# Mutating a helical minibinder against a hemerythrin-like protein

## The starting design

The starting design is a 69-residue minibinder whose two helices lie against its target, a hemerythrin-like domain-containing protein.

Target sequence: MDIYSYLGKEHSRLTGLLNALPEAATLDKRWQAFDMLKAELEAHFESKARTFYAALSGAVPELPDQDVAMMLHVLSRMDMDDLGWADKFAELRETVIGHFYSEESAVFDLARQQIDPQQAHHLMLEMEVMKQGLLGGDLLVMAPSDTENAVQ

Starting binder: DDSDERLLRALQRQSRALRRRRAEAEDDDGDGEEVKELKEMLPVLKKVMKRVSEHFRRQRRRRRRRRRR

The predicted pose of the binder on its target:
């Protein structure tokens, strides 16, 4: 497995969390889902910035990590039952999902021109290590694909 | 800053746990894929820890210079 397959899986998982959040049965469950999503998005973007993007040279499309962080901060300070909350969350969702599409369509091609297969494998490992460190996770727990099981 | 310090401590905990897990896996009938993954992960973890530590030290030096100036 390499950084491109890893990011594809990350994008699918995070998109699932983004799409599921409005479906939470209670306000408390929605806040719990938002707290988890915020931590996951922050760890994903920071680890990606410091590993995958740090390895790239040239005219690399900008990672919207600061924009995403600001949207998450604003959402965390608003009342979730505020009418504006849903609109702001939709803006976050569109920004993140749009970035995933543009990254897979443009940045991956650029990266494959600069990164050989061995480095692409090692970047995956570096990103996972940093992401789990940011989340406070345990790498030993990750061996049986725990992230797929955490949704239950 | 404080977030890099927390990250470094988390990475250090992971490093100790991973070394323990590797030693256990080498002594049992574990899957060869697990042992291979653990052996590969430790150098990566050391590399990430080094980068985070260097970034943290640079940020602290910049803060100390600004306060004294």
């Amino acid at each position: 497995m390499d950084i491109y397959s890893y990011l594809g899986k990350e994008h699918s998982r995070l998109t699932g969390l983004l799409n599921a959040l409005p479906e939470a049965a209670t306000l408390d469950k929605r806040w719990q889902a938002f707290d988890m999503l915020k931590a996951e998005l922050e760890a994903h973007f920071e680890s990606k910035a410091r590993t995958f993007y740090a390895a790239l040279s040239g005219a690399v499309p900008e990672l919207p990590d600061q924009d995403v962080a600001m949207m998450l901060h604003v959402l965390s300070r608003m009342d979730m039952d505020d009418l504006g909350w849903a609109d702001k969350f939709a803006e976050l969702r569109e920004t993140v999902i749009g970035h995933f599409y543009s990254e897979e369509s443009a940045v991956f091609d650029l990266a494959r021109q600069q990164i050989d297969p061995q480095q692409a494998h090692h970047l995956m490992l570096e990103m996972e290590v940093m992401k789990q460190g940011l989340l406070g996770g345990d790498l030993l727990v990750m061996a049986p694909s725990d992230t797929e099981n955490a949704v239950q | 800053d404080d977030s890099d310090e927390r990250l470094l401590r988390a990475l250090q905990r992971q490093s100790r746990a991973l070394r323990r897990r590797r030693a256990e896996a080498e002594d049992d009938d574990g899957d060869g894929e697990e042992v291979k993954e653990l052996k590969e992960m430790l150098p990566v973890l050391k590399k990430v820890m080094k980068r985070v530590s260097e970034h943290f030290r640079r940020q602290r030096r910049r803060r100390r210079r600004r306060r004294r100036r």

All structures and outcomes here are computed predictions, and none has been tested experimentally.

On the binder's first helix, Leu7 and Ala10 rest against target Gly133, with Leu7 also reaching Leu134, and Leu11 meets target Val129. Binder Gln14 hydrogen-bonds to the backbone of Gly137 in a target loop, and binder Arg21 lies against Leu140. Binder Asp4 forms a salt bridge with target Arg50 but sits near the like charge of Glu46.

On the second helix, binder Met41, Val44 and Val48 together cover target Leu125, Glu126, Val129 and Met130. Binder Glu40 hydrogen-bonds to target His121, while binder Lys47 and Arg51 form salt bridges with Glu126.

Every mutation below is in the binder, and each mutant is made from, and compared with, the best design so far.

## Glu37Lys

With Glu37Lys in place, the target is predicted to be engaged about as well as by the starting design. Neither side chain at this second-helix position makes a steady target contact, which probably explains why reversing the charge matters so little. The mutation is not kept.

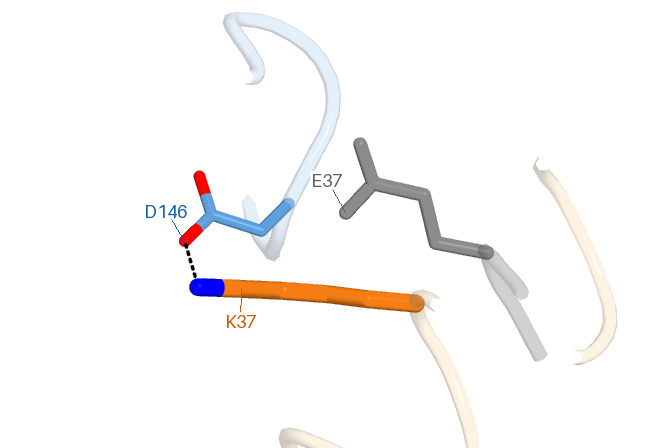
Glu37Lys with target Asp146; in the close-ups, the old side chain is gray, the new one orange and the target's residues blue. Only one of the repeated predictions is pictured each time, with dashes for its possible hydrogen bonds; the description keeps to bonds found in a majority of the models.

## Val44Leu and Val48Tyr

In the Val44Leu, Val48Tyr mutant, the binder's predicted hold is far weaker. Val44 normally sits against target Leu125 and Glu126, and Val48 against Glu126, Val129 and Met130, but the mutant cannot be placed reliably on the target. Larger side chains may hold the helices apart, though either mutation could be responsible. Both valines stay.

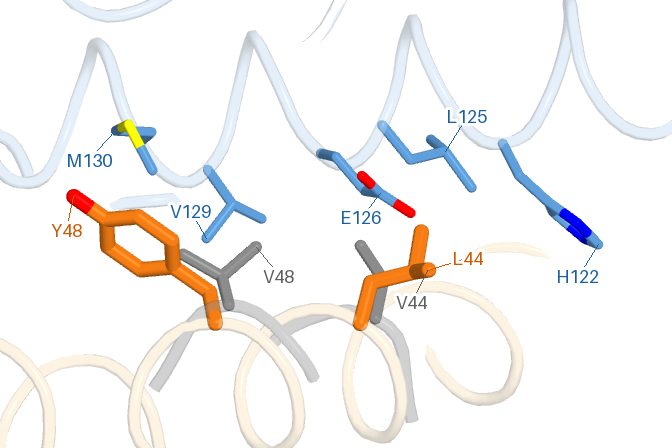
Val44Leu and Val48Tyr laid onto the earlier pose, with target Leu125, Glu126, Val129 and Met130.

## Leu11Ile and Arg21Pro

Leu11Ile and Arg21Pro, applied together, yield a much looser binder in the model, with no dependable bound arrangement. These first-helix positions previously meet target Val129 and Leu140, respectively. Isoleucine branches closer to the backbone than leucine, and proline lacks the amide hydrogen needed for helical hydrogen bonding. Either could disturb the helix, and neither is kept.

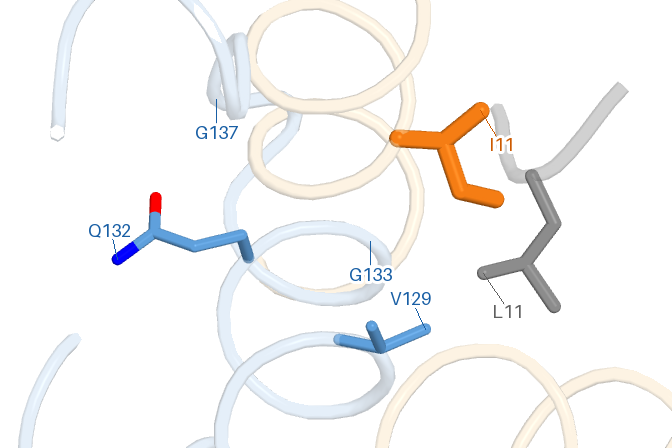
Leu11Ile laid onto the earlier pose, with target Val129, Gln132, Gly133 and Gly137.

## Leu7Tyr, Leu38Tyr and Met41Gln

After Leu7Tyr, Leu38Tyr and Met41Gln, the binder is expected to show a large loss in affinity. Beforehand, Leu7 fits against target Gly133 and Leu134, Met41 lies on Leu125, and Leu38 has no steady partner on the target. The mutant's position is uncertain. Added bulk at 7 or 38, or a polar amide facing Leu125, could each contribute, and all three mutations are dropped.

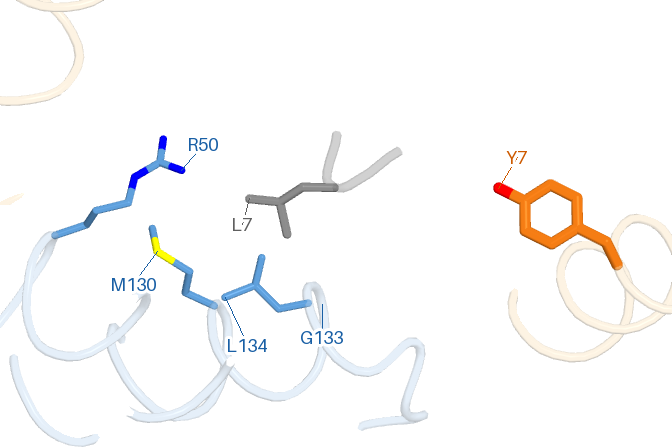
Leu7Tyr laid onto the earlier pose, with target Arg50, Met130, Gly133 and Leu134.

## Leu18Asn and Leu45Lys

The predicted effect of Leu18Asn with Leu45Lys on affinity is strongly detrimental, and no well-defined complex emerges. Leu18 only grazes target Leu140, and Leu45 only grazes Val129, so lost contacts explain little. These leucines may also help hold the binder's helices together, a job that polar side chains do poorly. Both are retained.

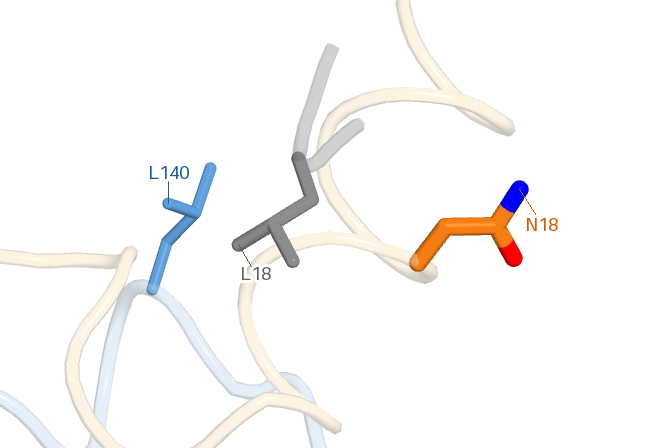
Leu18Asn laid onto the earlier pose, with target Leu140.

## Leu7Phe, Leu45Phe and Val52Tyr

With Leu7Phe, Leu45Phe and Val52Tyr in place, the target is predicted to be engaged far worse than by the best design so far. Three aromatic rings replace side chains that lie against target Gly133 and Leu134 (Leu7) or brush Val129 (Leu45) and Arg50 and Met130 (Val52). The model finds no convincing placement. Crowding is plausible, but no single ring can be blamed, and the set is discarded.

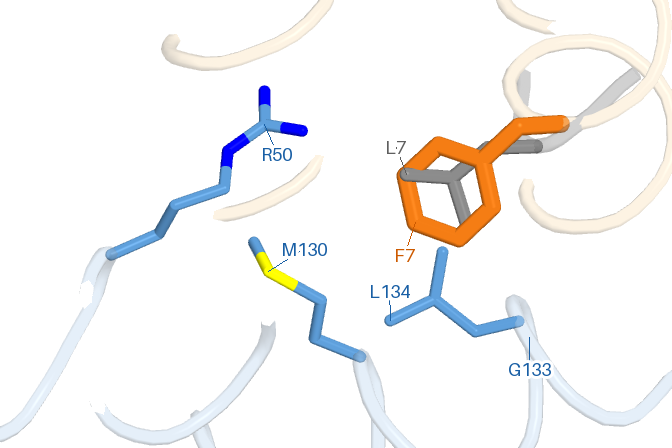
Leu7Phe laid onto the earlier pose, with target Arg50, Met130, Gly133 and Leu134.

## Ser3Met, Gln14Asn and Arg66Leu

In the Ser3Met, Gln14Asn, Arg66Leu mutant, the binder's predicted hold is stronger. Ser3 has no steady target contact, whereas Met3 reaches target Glu46 and Leu134. The shorter Asn14 preserves the hydrogen bond to the Gly137 backbone and the contact with Leu139, and position 66 stays clear of the target. Binder Asp4 also loses its close approach to Glu46.

Extra nonpolar contact and reduced repulsion are plausible reasons, although the mutations are not tested separately. All three are carried forward.

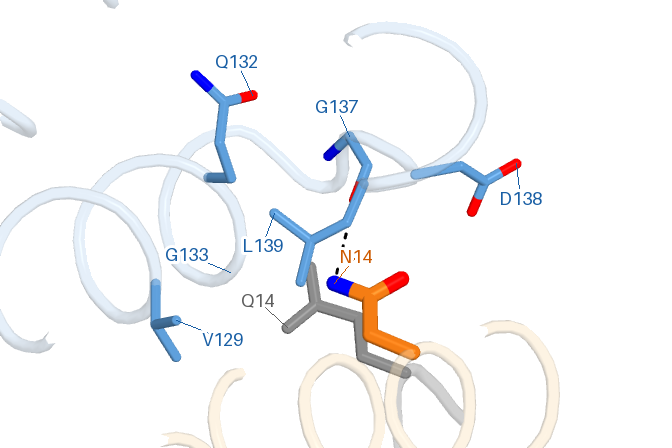
Gln14Asn with target Gln132, Gly133, Gly137, Asp138 and Leu139.

## Arg21Met and Glu40Arg

Arg21Met and Glu40Arg, applied to this binder, yield a far looser one in the model, and its placement becomes unreliable. Arg21 previously touches target Leu140, while Glu40 hydrogen-bonds to His121 and lies against Leu125. Arginine at 40 cannot accept a hydrogen bond as glutamate does, but losing Arg21 could matter as well. Neither mutation is adopted.

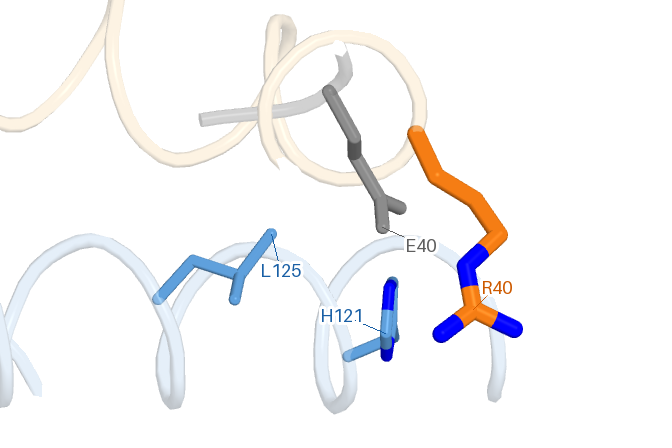
Glu40Arg laid onto the earlier pose, with target His121 and Leu125.

## His55Arg

After His55Arg, the binder shows a predicted gain in affinity. On the second helix, His55 makes only glancing contact with target Arg50, whereas Arg55 lies firmly against it. This brings two positive charges together, but arginines can stack their flat guanidinium groups, and the added contact may outweigh the repulsion. Arg55 is carried forward.

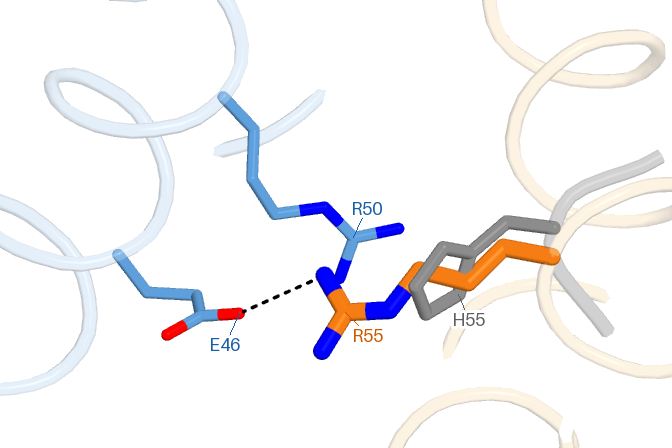
His55Arg with target Glu46 and Arg50.

## Leu18Ser

The expected effect of Leu18Ser on affinity is severely detrimental. Leu18 now lightly touches target Leu139, and with serine there the model cannot settle on a complex. So light a contact hardly accounts for the loss. As with the earlier asparagine, a polar side chain may remove nonpolar support between the binder's helices or beside the target loop. Leu18 stays.

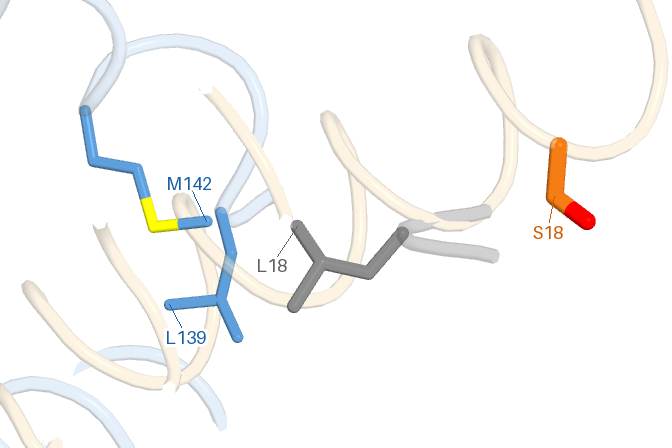
Leu18Ser laid onto the earlier pose, with target Leu139 and Met142.

## Leu18Ser and Asp28Glu

With Leu18Ser and Asp28Glu in place, predicted engagement is far worse than for the best design so far, and the bound position is again unresolved. Asp28, on the first helix, has no steady target contact. Leu18Ser alone is enough for a large loss, and lengthening this acidic side chain offers no rescue. The pair is dropped.

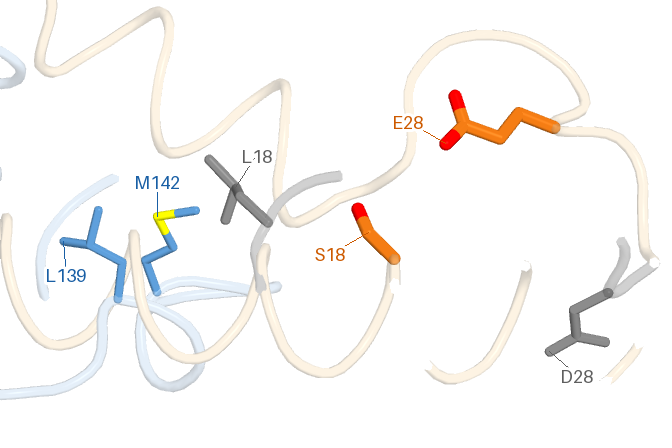
Leu18Ser and Asp28Glu laid onto the earlier pose, with target Leu139 and Met142.

## Ala10Asn and Met41Leu

In the Ala10Asn, Met41Leu mutant, the computed hold on the target is stronger. Asn10 keeps alanine's contact with target Gly133 and adds a hydrogen bond to its backbone, which is accessible because glycine has no side chain. Leu41 only skims target Leu125 and Val129, where Met41 makes fuller contact. The new hydrogen bond is an appealing explanation, but the gain belongs to the pair, and both are carried forward.

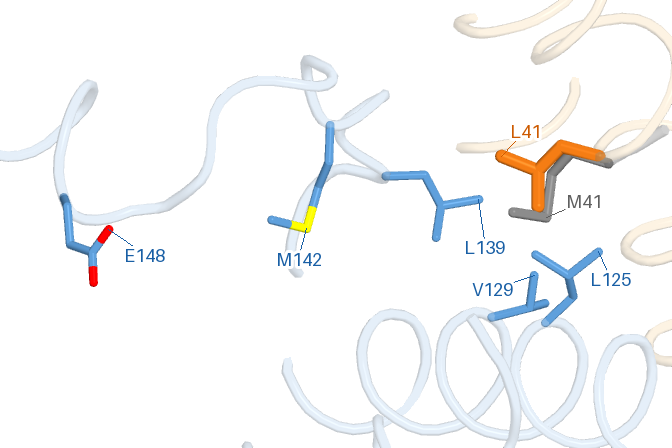
Met41Leu with target Leu125, Val129, Leu139 and Met142.

## Val44Lys and Val48His

Val44Lys and Val48His together yield a much looser predicted binder with no trustworthy placement. The valines cover target Leu125, Glu126, Val129 and Met130. Lysine might seem a good partner for Glu126, but much of this patch is nonpolar. Both pairs tried here add bulk, which suggests that space is limited. The valines remain.

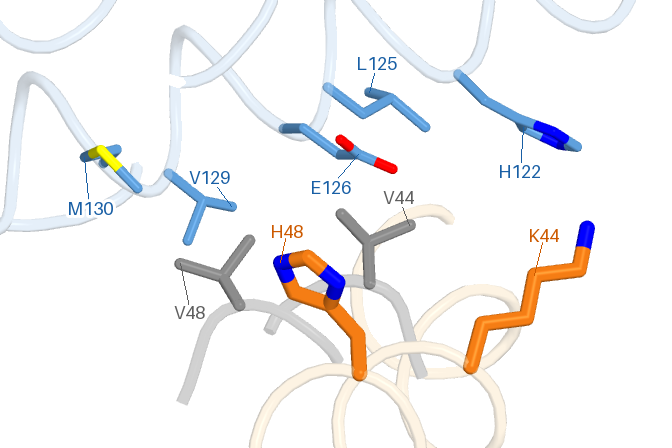
Val44Lys and Val48His laid onto the earlier pose, with target Leu125, Glu126, Val129 and Met130.

## Glu37Lys on the updated design

After Glu37Lys, the binder shows approximate parity in predicted affinity with the best design so far. Glu37 now rests against target Val141, and Lys37 trades that for a faint contact with Asn149. Neither contact seems to contribute much, and Glu37 is retained.

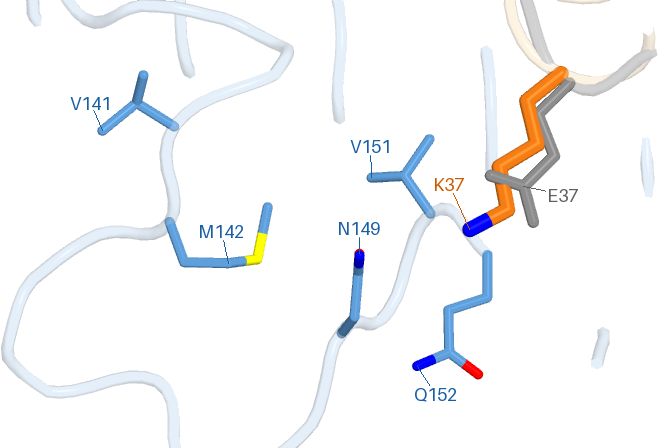
Glu37Lys with target Val141, Met142 and Asn149.

## Arg68Leu

Little or no effect on affinity is expected from Arg68Leu. Near the end of the second helix, neither side chain makes steady contact with the target, so the leucine probably has nothing to gain. It is not kept.

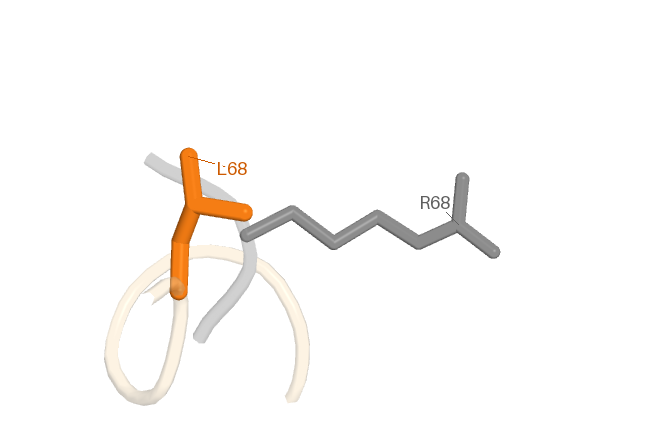
Arg68Leu, with no target residue close enough to be drawn.

## Lys36Ala

With Lys36Ala in place, the target is predicted to be engaged about as well as before. This second-helix position has no steady target contact in either form, so its charge appears dispensable. The design stays as it is.

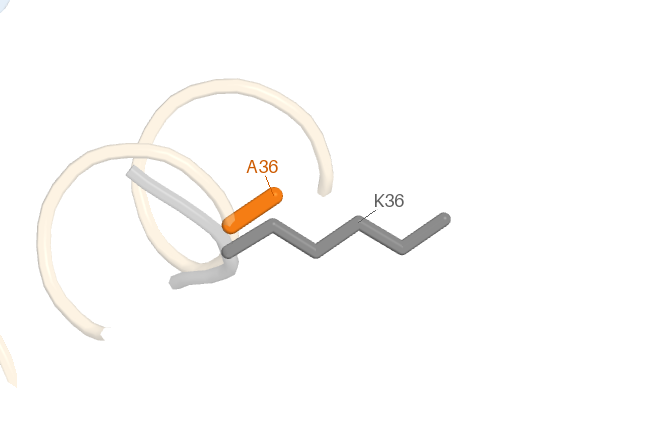
Lys36Ala, with no target residue close enough to be drawn.

## Glu37Lys and Val52Ile

In the Glu37Lys, Val52Ile mutant, the binder's predicted hold is weaker. Position 37 exchanges target Val141 for a slight touch on Thr147, while Ile52, like Val52, only brushes Arg50 and Met130. Since Glu37Lys alone is neutral in this design, the larger isoleucine is the likelier cause, although its contacts do not show why. Neither mutation is kept.

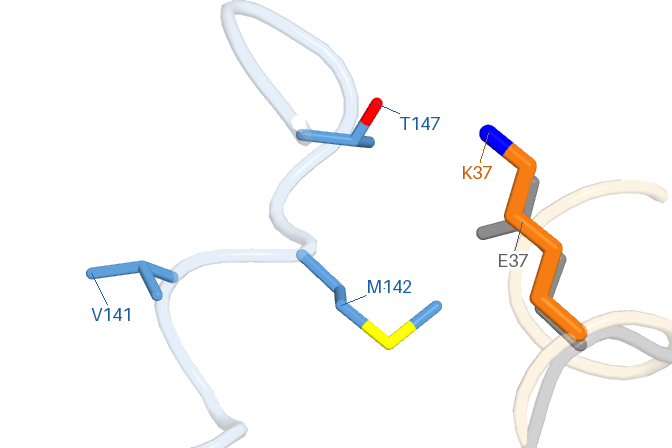
Glu37Lys with target Val141, Met142 and Thr147.

## The final design

The best design overall carries Ser3Met, Ala10Asn, Gln14Asn, Met41Leu, His55Arg and Arg66Leu. It is predicted to bind far better than the starting design, and its interface is modelled with confidence.

Final binder: DDMDERLLRNLQRNSRALRRRRAEAEDDDGDGEEVKELKELLPVLKKVMKRVSERFRRQRRRRRRLRRR

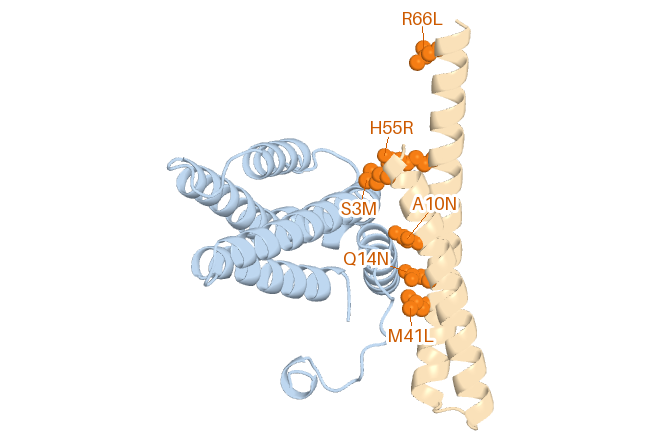
The final complex, with the target pale blue, the binder pale orange and the side chains that differ from the start as orange spheres.

## What this target wants from a binder

The predictions favor aliphatic side chains along the target helix running from Leu125 to Leu134: compact valines at binder positions 44 and 48, leucines at 7, 11 and 45, and methionine at 3. Binder Leu18 and Leu45 meet Leu139 in the target loop, and Leu38 meets Val141. Of these positions, only 18 is tested alone, and its leucine appears important.

Polar contacts frame this surface. Binder Asn10, Asn14 and Arg21 hydrogen-bond to the target backbone at Gly133, Gly137 and Leu139, respectively. Binder Glu40 pairs with target His121, Lys47 and Arg51 with Glu126, and Asp4 with Arg50. Arginine is also favored over histidine at binder position 55, against Arg50, despite the like charge.

The predictions argue against polar residues at binder position 18 and, from combined mutations only, against added bulk at 7, 44, 45, 48 and 52, proline in the first helix, and replacing Arg21 and Glu40 together. The changes tried at 36, 37 and 68 offer little on their own.